The starting design was a 113-residue nanobody that sat against a helix and a neighbouring loop and strand of its target, a nuclear transport factor 2 family protein from Cellvibrionaceae. All structures and outcomes described here were predicted computationally, and none was tested by experiment.

Target sequence: MTPQALVELVTSFYHLFESGNAEAAADLLSEDIEWHNPMPEQIPFGGEYRGRAAVIAYWTELMAALEMGPMEVDQMVAQDDTVVVVGRESSTARSTGKEYQIHWVHLYKITDGKIVYVREYNHTAAMLQAFV

Starting nanobody: QVQLQESGGGLVQPGGSLRLSCAASGTDDGLYSMGWYRQAPGKERELVASINLAGTTKYAESVEGRFTISRDNVKNTLYLQMNSLKPEDTAMYYCRDRIRNSWGQGTQVTVSS

The two are predicted to dock like this:
């Protein structure tokens, strides 16, 4: 795929996710998708997920734990099979009512028009204060 | 709001077994990420085992291979099977809904000869 096509795929994925269309967003994932979001123990979601069903379960827990603000994409960089996205979010932990604001990075790998790997890089120290 | 009630604690000899249960009520959505925590006198509460909605489990190093976390999504009940119990496993054991941040009142486990 061209870099332009990779960026368009990831853009569509974000649009589907933010619109609440989890099934359509999951259709852009490969069946054997690997999804990584390393988190400290005190944050009740995150870790490693394999397969569409596990990723949907992760999204479900994430939405149950957070009142998520709009995702703001600052930059996308595409090369070979990889897209790197730099963005921001403000979200509120539902259990505490505390808000956090972070910059994040998402790394995507794409094969045959499907997302096969995701790794989130979050400012977990800033997020942690909302869960304690 | 979810409410949690632990049961199954008690006095057991070293090498013995216990099964803890945690019944959840007050939820329409079932169980999300759940955990068993323990607190010995004078110590901080520590995570013993967790299971998330995807079914992924994690264990504290001190209990891995001896304890098994599981759940029954029909009964909304979390379990902890504790085998090969040691005196250092003596603690108050708490069930927690990690997403909703709700705790049970705890059940005492005492391992003594």
């Amino acid at each position: 795929m061209t870099p332009q096509a990779l960026v368009e795929l990831v853009t569509s994925f974000y649009h589907l996710f933010e619109s609440g269309n989890a099934e359509a967003a999951a259709d852009l994932l490969s069946e054997d998708i690997e999804w990584h979001n390393p988190m400290p123990e005190q944050i009740p979601f995150g870790g490693e997920y394999r397969g569409r069903a596990a990723v949907i379960a992760y999204w479900t827990e994430l939405m149950a734990a957070l009142e998520m603000g709009p995702m703001e994409v600052d930059q996308m960089v595409a090369q070979d099979d990889t897209v790197v996205v730099v963005g921001r979010e403000s979200s509120t932990a539902r259990s505490t009512g505390k808000e956090y604001q972070i910059h994040w990075v998402h790394l995507y790998k794409i094969t045959d028009g499907k997302i096969v790997y995701v790794r989130e890089y979050n400012h977990t120290a800033a997020m942690l204060q909302a869960f304690v | 709001q979810v409410q949690l009630q632990e049961s199954g604690g008690g006095l057991v000899q070293p090498g013995g077994s216990l099964r803890l249960s945690c019944a959840a009520s007050g939820t329409d959505d079932g169980l999300y990420s759940m955990g068993w925590y323990r607190q010995a006198p004078g110590k901080e509460r520590e995570l013993v085992a967790s299971i998330n909605l995807a079914g992924t489990t994690k264990y504290a190093e001190s209990v891995e291979g001896r304890f098994t976390i599981s759940r029954d999504n029909v009964k909304n009940t979390l379990y902890l099977q504790m085998n090969s119990l040691k005196p250092e496993d003596t603690a108050m054991y708490y069930c927690r809904d990690r997403i909703r941040n709700s705790w049970g009142q705890g059940t005492q486990v005492t391992v003594s000869s």

Residues are numbered sequentially along each chain, not by an antibody scheme. Target E61, on the helix, lay at the centre of the site and accepted hydrogen bonds from the backbones of binder S33 in CDR1 and L53 in CDR2. Binder Y32, L53 and I99 packed around it. To one side, binder A54 rested against target Y49 and A54. Along the target loop, binder R98 in CDR3 engaged E41 and P44, while framework residue L47 leaned on E41.

The first mutant, N52D+T56N in CDR2, was predicted to strengthen binding and became the incumbent, the best design so far and the basis for further edits. Binder T56 had only grazed target E48, whereas N56 hydrogen-bonded to its backbone. Binder N52 had brushed target Y49 and E61, and D52 put a like charge near E61. The new bond looked helpful and the charge did not, but this mutant could not separate their effects.

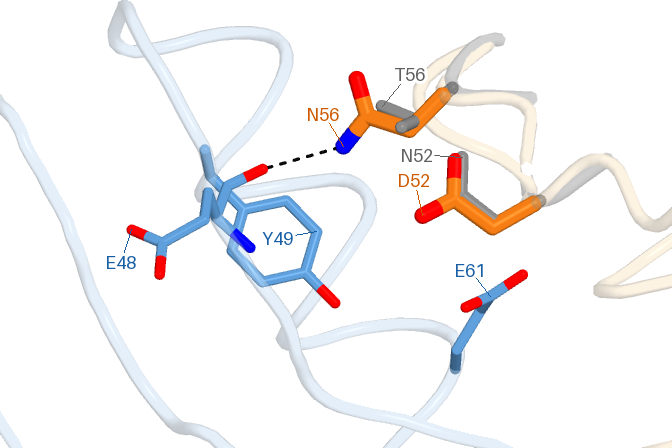
N52D+T56N beside target E48, Y49 and E61, with old side chains gray, new ones orange and target residues blue. In every panel, a dashed line is a polar contact in that particular model; only those that persist from model to model count as bonds in the text.

S33L brought a large predicted loss. Binder S33 had held its backbone against target E61, and with leucine there the nanobody could not be placed reliably. The bulkier side chain probably did not fit so close to the target.

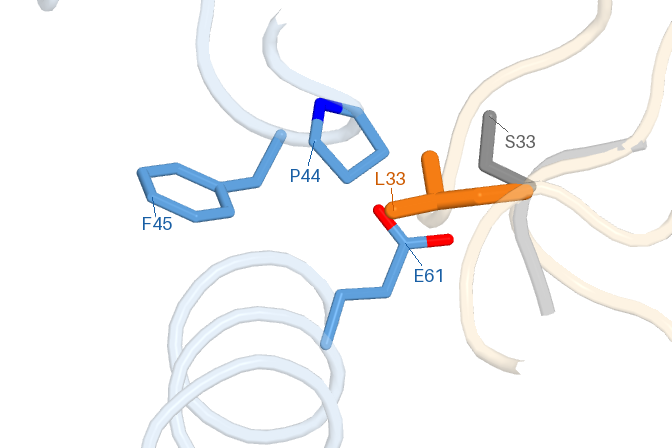
S33L laid onto the earlier pose, with target P44, F45 and E61.

A54G came out far behind in the prediction. Binder A54 had nestled against target Y49 and A54, but the glycine mutant had no dependable binding mode. Removing the methyl group may have both cost packing and loosened CDR2.

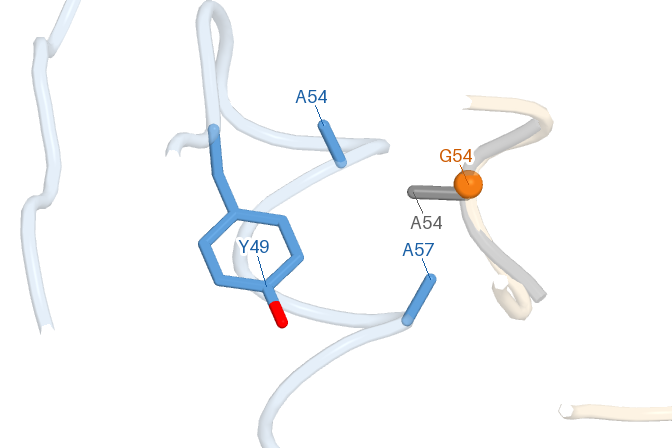
A54G laid onto the earlier pose, with target Y49, A54 and A57.

The calculation strongly disfavored I99L. Binder I99 had spanned the target's loop and helix, touching P44, E61, A64 and A65, and with leucine the complex became uncertain. Since the two side chains share size and hydrophobicity, the position of the branch seemed to matter.

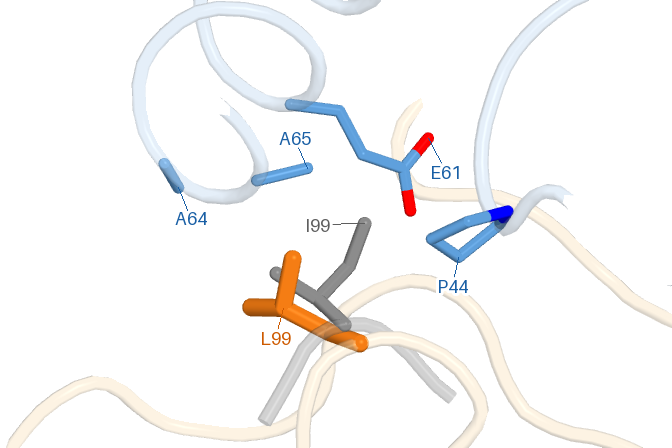
I99L with target P44, E61, A64 and A65.

Y32M+I99F was predicted to impair binding severely. Both original residues had packed on target E61 and A64, and no convincing arrangement emerged without them. The lost ring at binder position 32, the added ring at 99, or both could have been responsible.

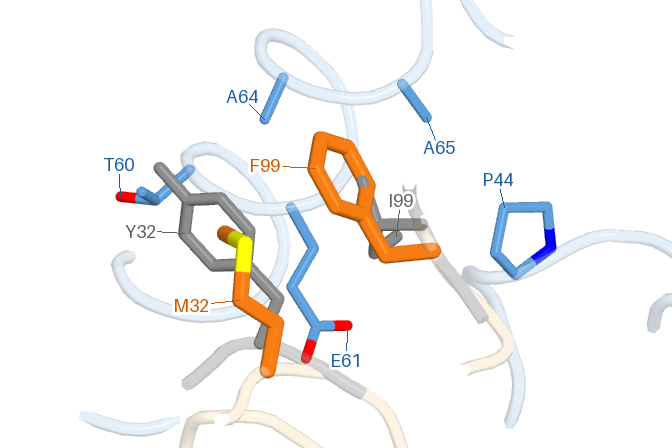
Y32M+I99F with target P44, T60, E61, A64 and A65.

R100K in CDR3 gave a predicted loss. Arginine and lysine alike made only glancing contact with target S95, and the positive charge was kept, so the contacts did not explain the result.

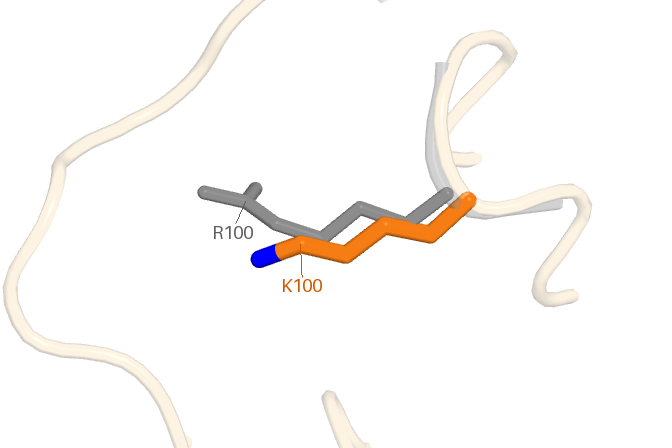
R100K, with no target residue near enough to be drawn.

L53F+N56T was predicted to weaken binding greatly. Binder L53 had lain along target A57, T60 and E61, and N56 had bonded to the backbone of target E48. The mutant's placement was unreliable. Crowding of the helix by phenylalanine and loss of the asparagine bond were both plausible causes.

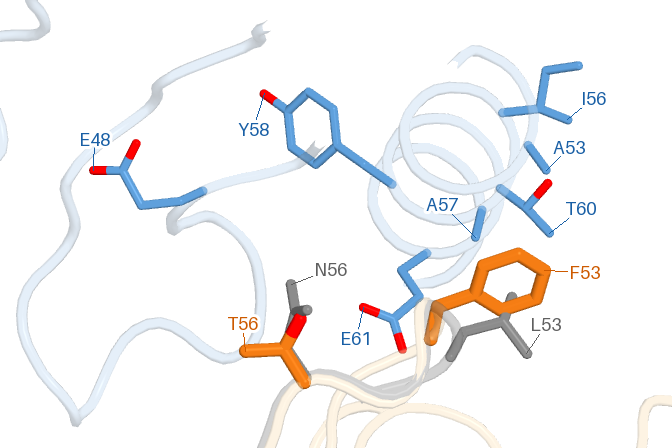
L53F+N56T laid onto the earlier pose, with target residues including E48, A57, T60 and E61.

S33T came out ahead in the prediction and was carried forward. Binder T33 kept the backbone hydrogen bond to target E61 and added one from its hydroxyl. Its methyl group may have helped orient that hydroxyl toward the carboxylate. The gain came even though binder L47 no longer packed on target E41, nor binder R98 on target P44.

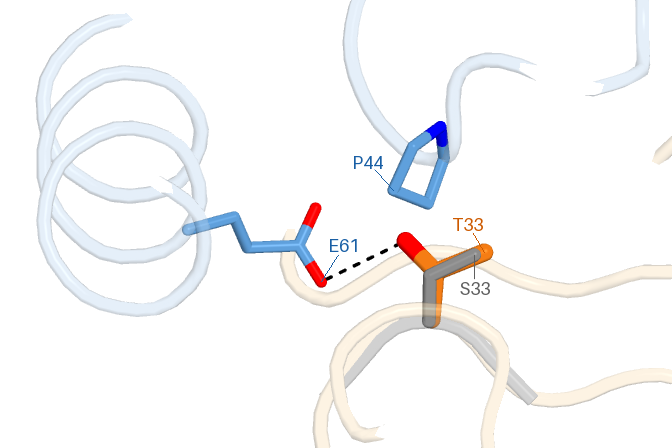
S33T with target P44 and E61.

The reversion D52N produced a large predicted loss. It removed the like charge near target E61, left binder N52 skimming target Y49 and E61, and restored the contact of binder L47 with target E41. Aspartate therefore mattered in its own right in this background. The contacts did not say why, as simple electrostatics suggested the opposite.

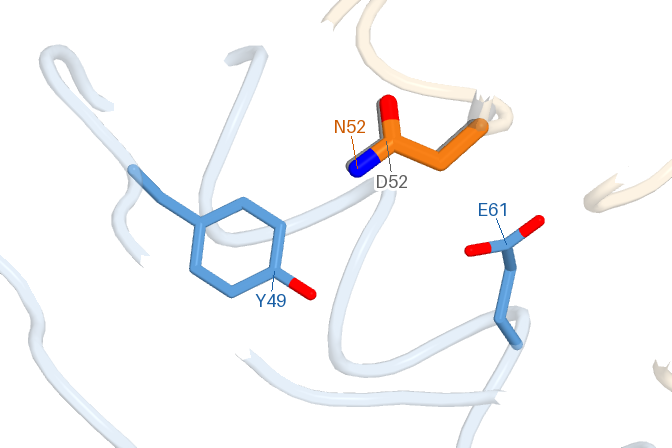
D52N with target Y49 and E61.

I99N was heavily disfavored by the calculation. The packing of binder I99 against target P44, E61, A64 and A65 gave way to a poorly defined complex. An amide was presumably ill suited to a patch made largely of proline and alanine.

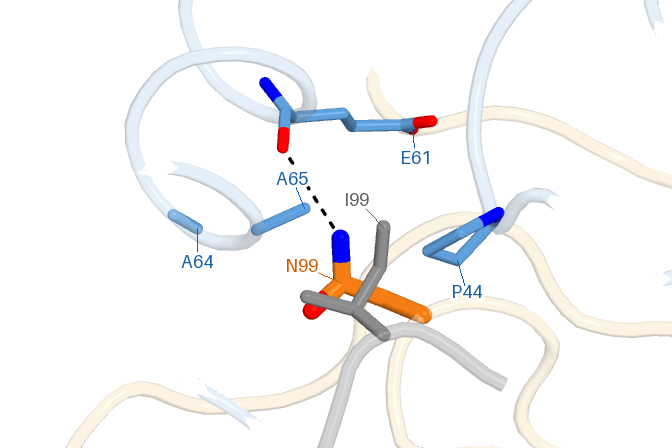
I99N with target P44, E61, A64 and A65.

With A54D, predicted binding weakened sharply. Binder alanine had fitted against target Y49 and A54, whereas aspartate yielded no trustworthy structure of the complex. Taken with the glycine result, this suggested a site suited to a methyl group and intolerant of a larger, charged one.

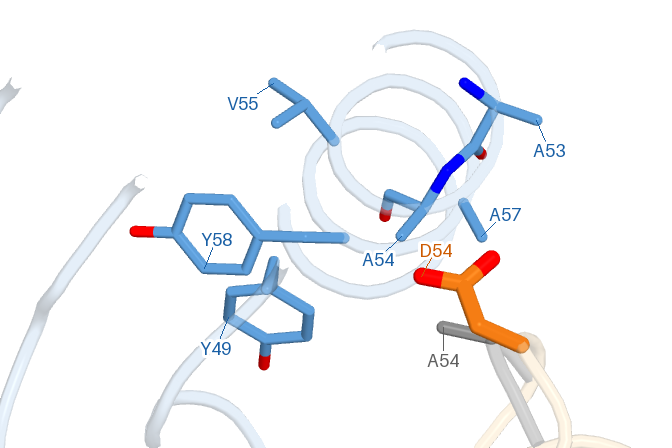
A54D laid onto the earlier pose, with target residues including Y49, A54, A57 and Y58.

Y32M, now on its own, fell far behind the incumbent in the prediction. Methionine still packed on target E61 and A64, and binder T33 even gained a hydrogen bond to the backbone of target P44. The contacts left the loss unexplained, although a rigid ring may have covered the helix better than a flexible chain.

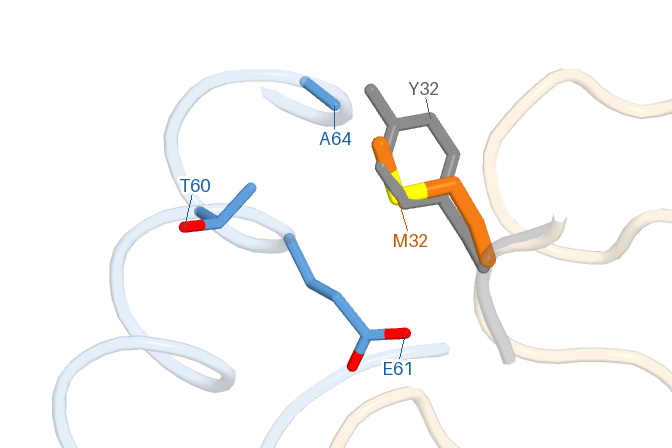
Y32M with target T60, E61 and A64.

R98Y was predicted to impair binding greatly. In the incumbent, binder R98 made a salt bridge with target E41 and a hydrogen bond to its backbone. Tyrosine could not supply the charge, which may be why the mutant found no well-defined position on the target.

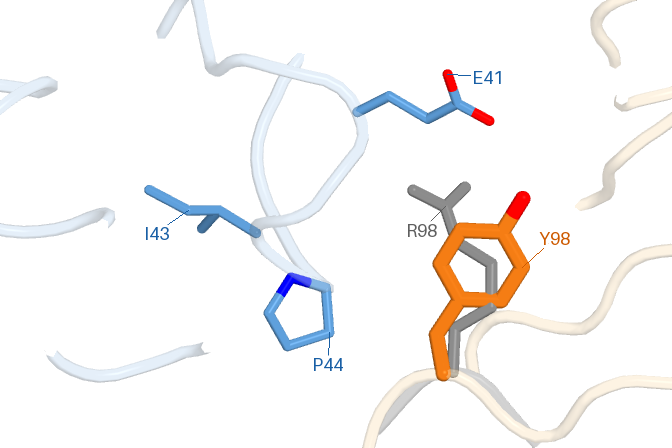
R98Y with target E41, I43 and P44.

R98K was favored by the calculation and joined the incumbent. Lysine preserved both the salt bridge and the bond to the backbone of target E41, and it also packed on target P44, a contact arginine had lost earlier. The slimmer cation apparently suited this loop better.

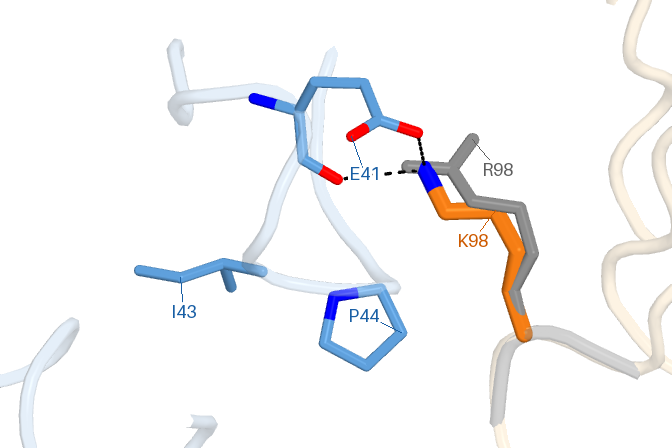
R98K with target E41, I43 and P44.

The reversion T33S left predicted binding about the same, and threonine stayed. Serine now bonded to target E61 through both backbone and side chain, as threonine did, while binder K98 lost its bond to the backbone of target E41. The hydroxyl bond thus seemed more important than the methyl group itself.

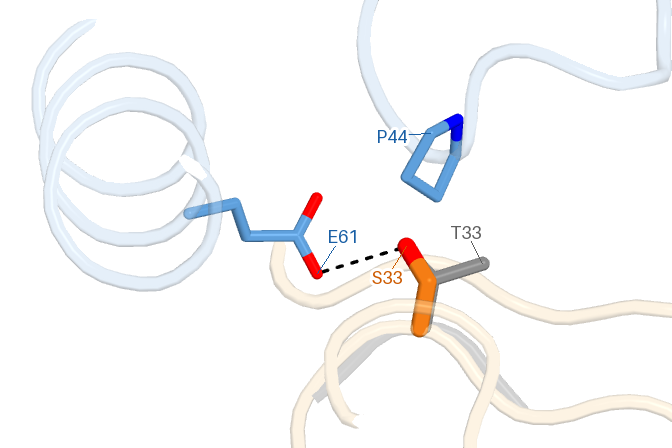
T33S with target P44 and E61.

L53H led to a large predicted loss. Leucine had packed on target A57, T60 and E61. Histidine left T60, reached target Y49, A54 and Y58, and hydrogen-bonded to E61 and the backbones of A54 and Y58, while binder L47 regained target E41. However, the bond from the backbone of binder residue 53 to E61 disappeared, binder A54 left target Y49, and binder D52 no longer lay near E61. The new contacts probably came at the cost of unseating CDR2.

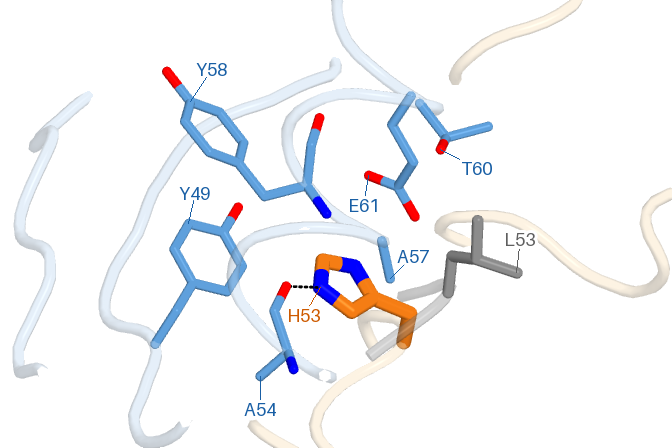
L53H with target Y49, A54, A57, Y58, T60 and E61.

I99N, tried again with K98 in place, came out behind in the prediction. This time asparagine could be seen to keep target A64 and A65 but give up P44 and E61, while binder T33 gained a bond to the P44 backbone. The loss was milder than before, and it supported the view that isoleucine served as a bridge from loop to helix.

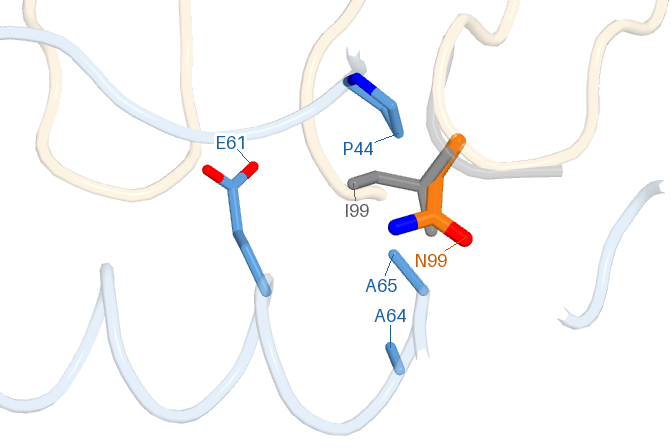
I99N with target P44, E61, A64 and A65.

Y32H was predicted to weaken binding. Tyrosine had covered target E61 and A64, whereas histidine reached only E61. Since methionine had touched both and still fallen behind, the position appeared to need a large ring as well as reach.

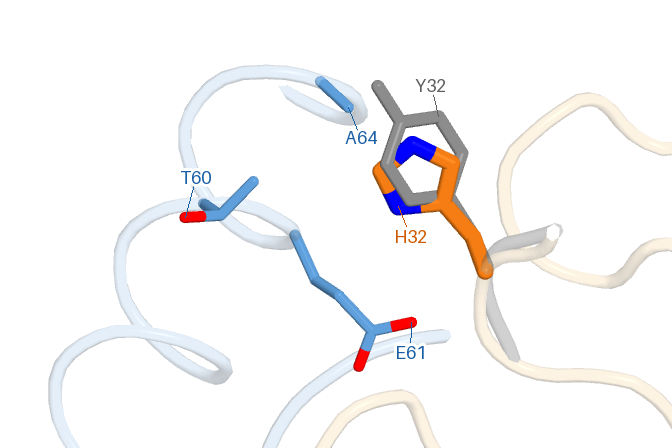
Y32H with target T60, E61 and A64.

The best design overall carried S33T+N52D+T56N+R98K and came out far ahead of the start in the prediction. Its interface was modelled with confidence and included a hydrogen bond from binder framework residue Y37 to target E41.

Final nanobody: QVQLQESGGGLVQPGGSLRLSCAASGTDDGLYTMGWYRQAPGKERELVASIDLAGNTKYAESVEGRFTISRDNVKNTLYLQMNSLKPEDTAMYYCRDKIRNSWGQGTQVTVSS

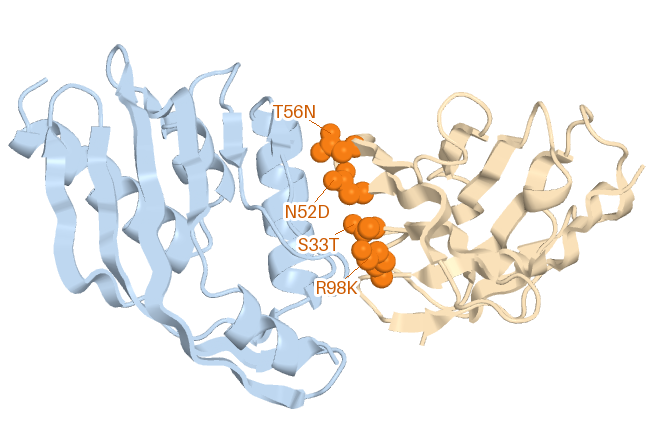
The whole final complex, with the target pale blue, the binder pale orange and the side chains that differ from the start as orange spheres.

The predictions favored a binder that enclosed target E61, with hydrogen bonds from the backbones of binder residues 33 and 53 and from a small hydroxyl side chain, threonine or serine, at 33. Around this centre they favored closely fitted packing from the binder: tyrosine at 32 and leucine at 53 on the helix, alanine at 54 against target Y49, and isoleucine at 99 between target P44 and the helix. At the edges they preferred a cation at 98, lysine above arginine, facing target E41, and for reasons the contacts did not reveal, aspartate at 52 and arginine at 100. Binder N56 bonded to the backbone of target E48, but its contribution was never isolated.

The changes to avoid in the binder, by these predictions, were bulk at 33, glycine or aspartate at 54, loss of the charge at 52 or 98, and the replacements tried for Y32, L53 and I99. Even an isomer, or a side chain offering new hydrogen bonds, could be predicted to bind far less well than the residue that already fitted.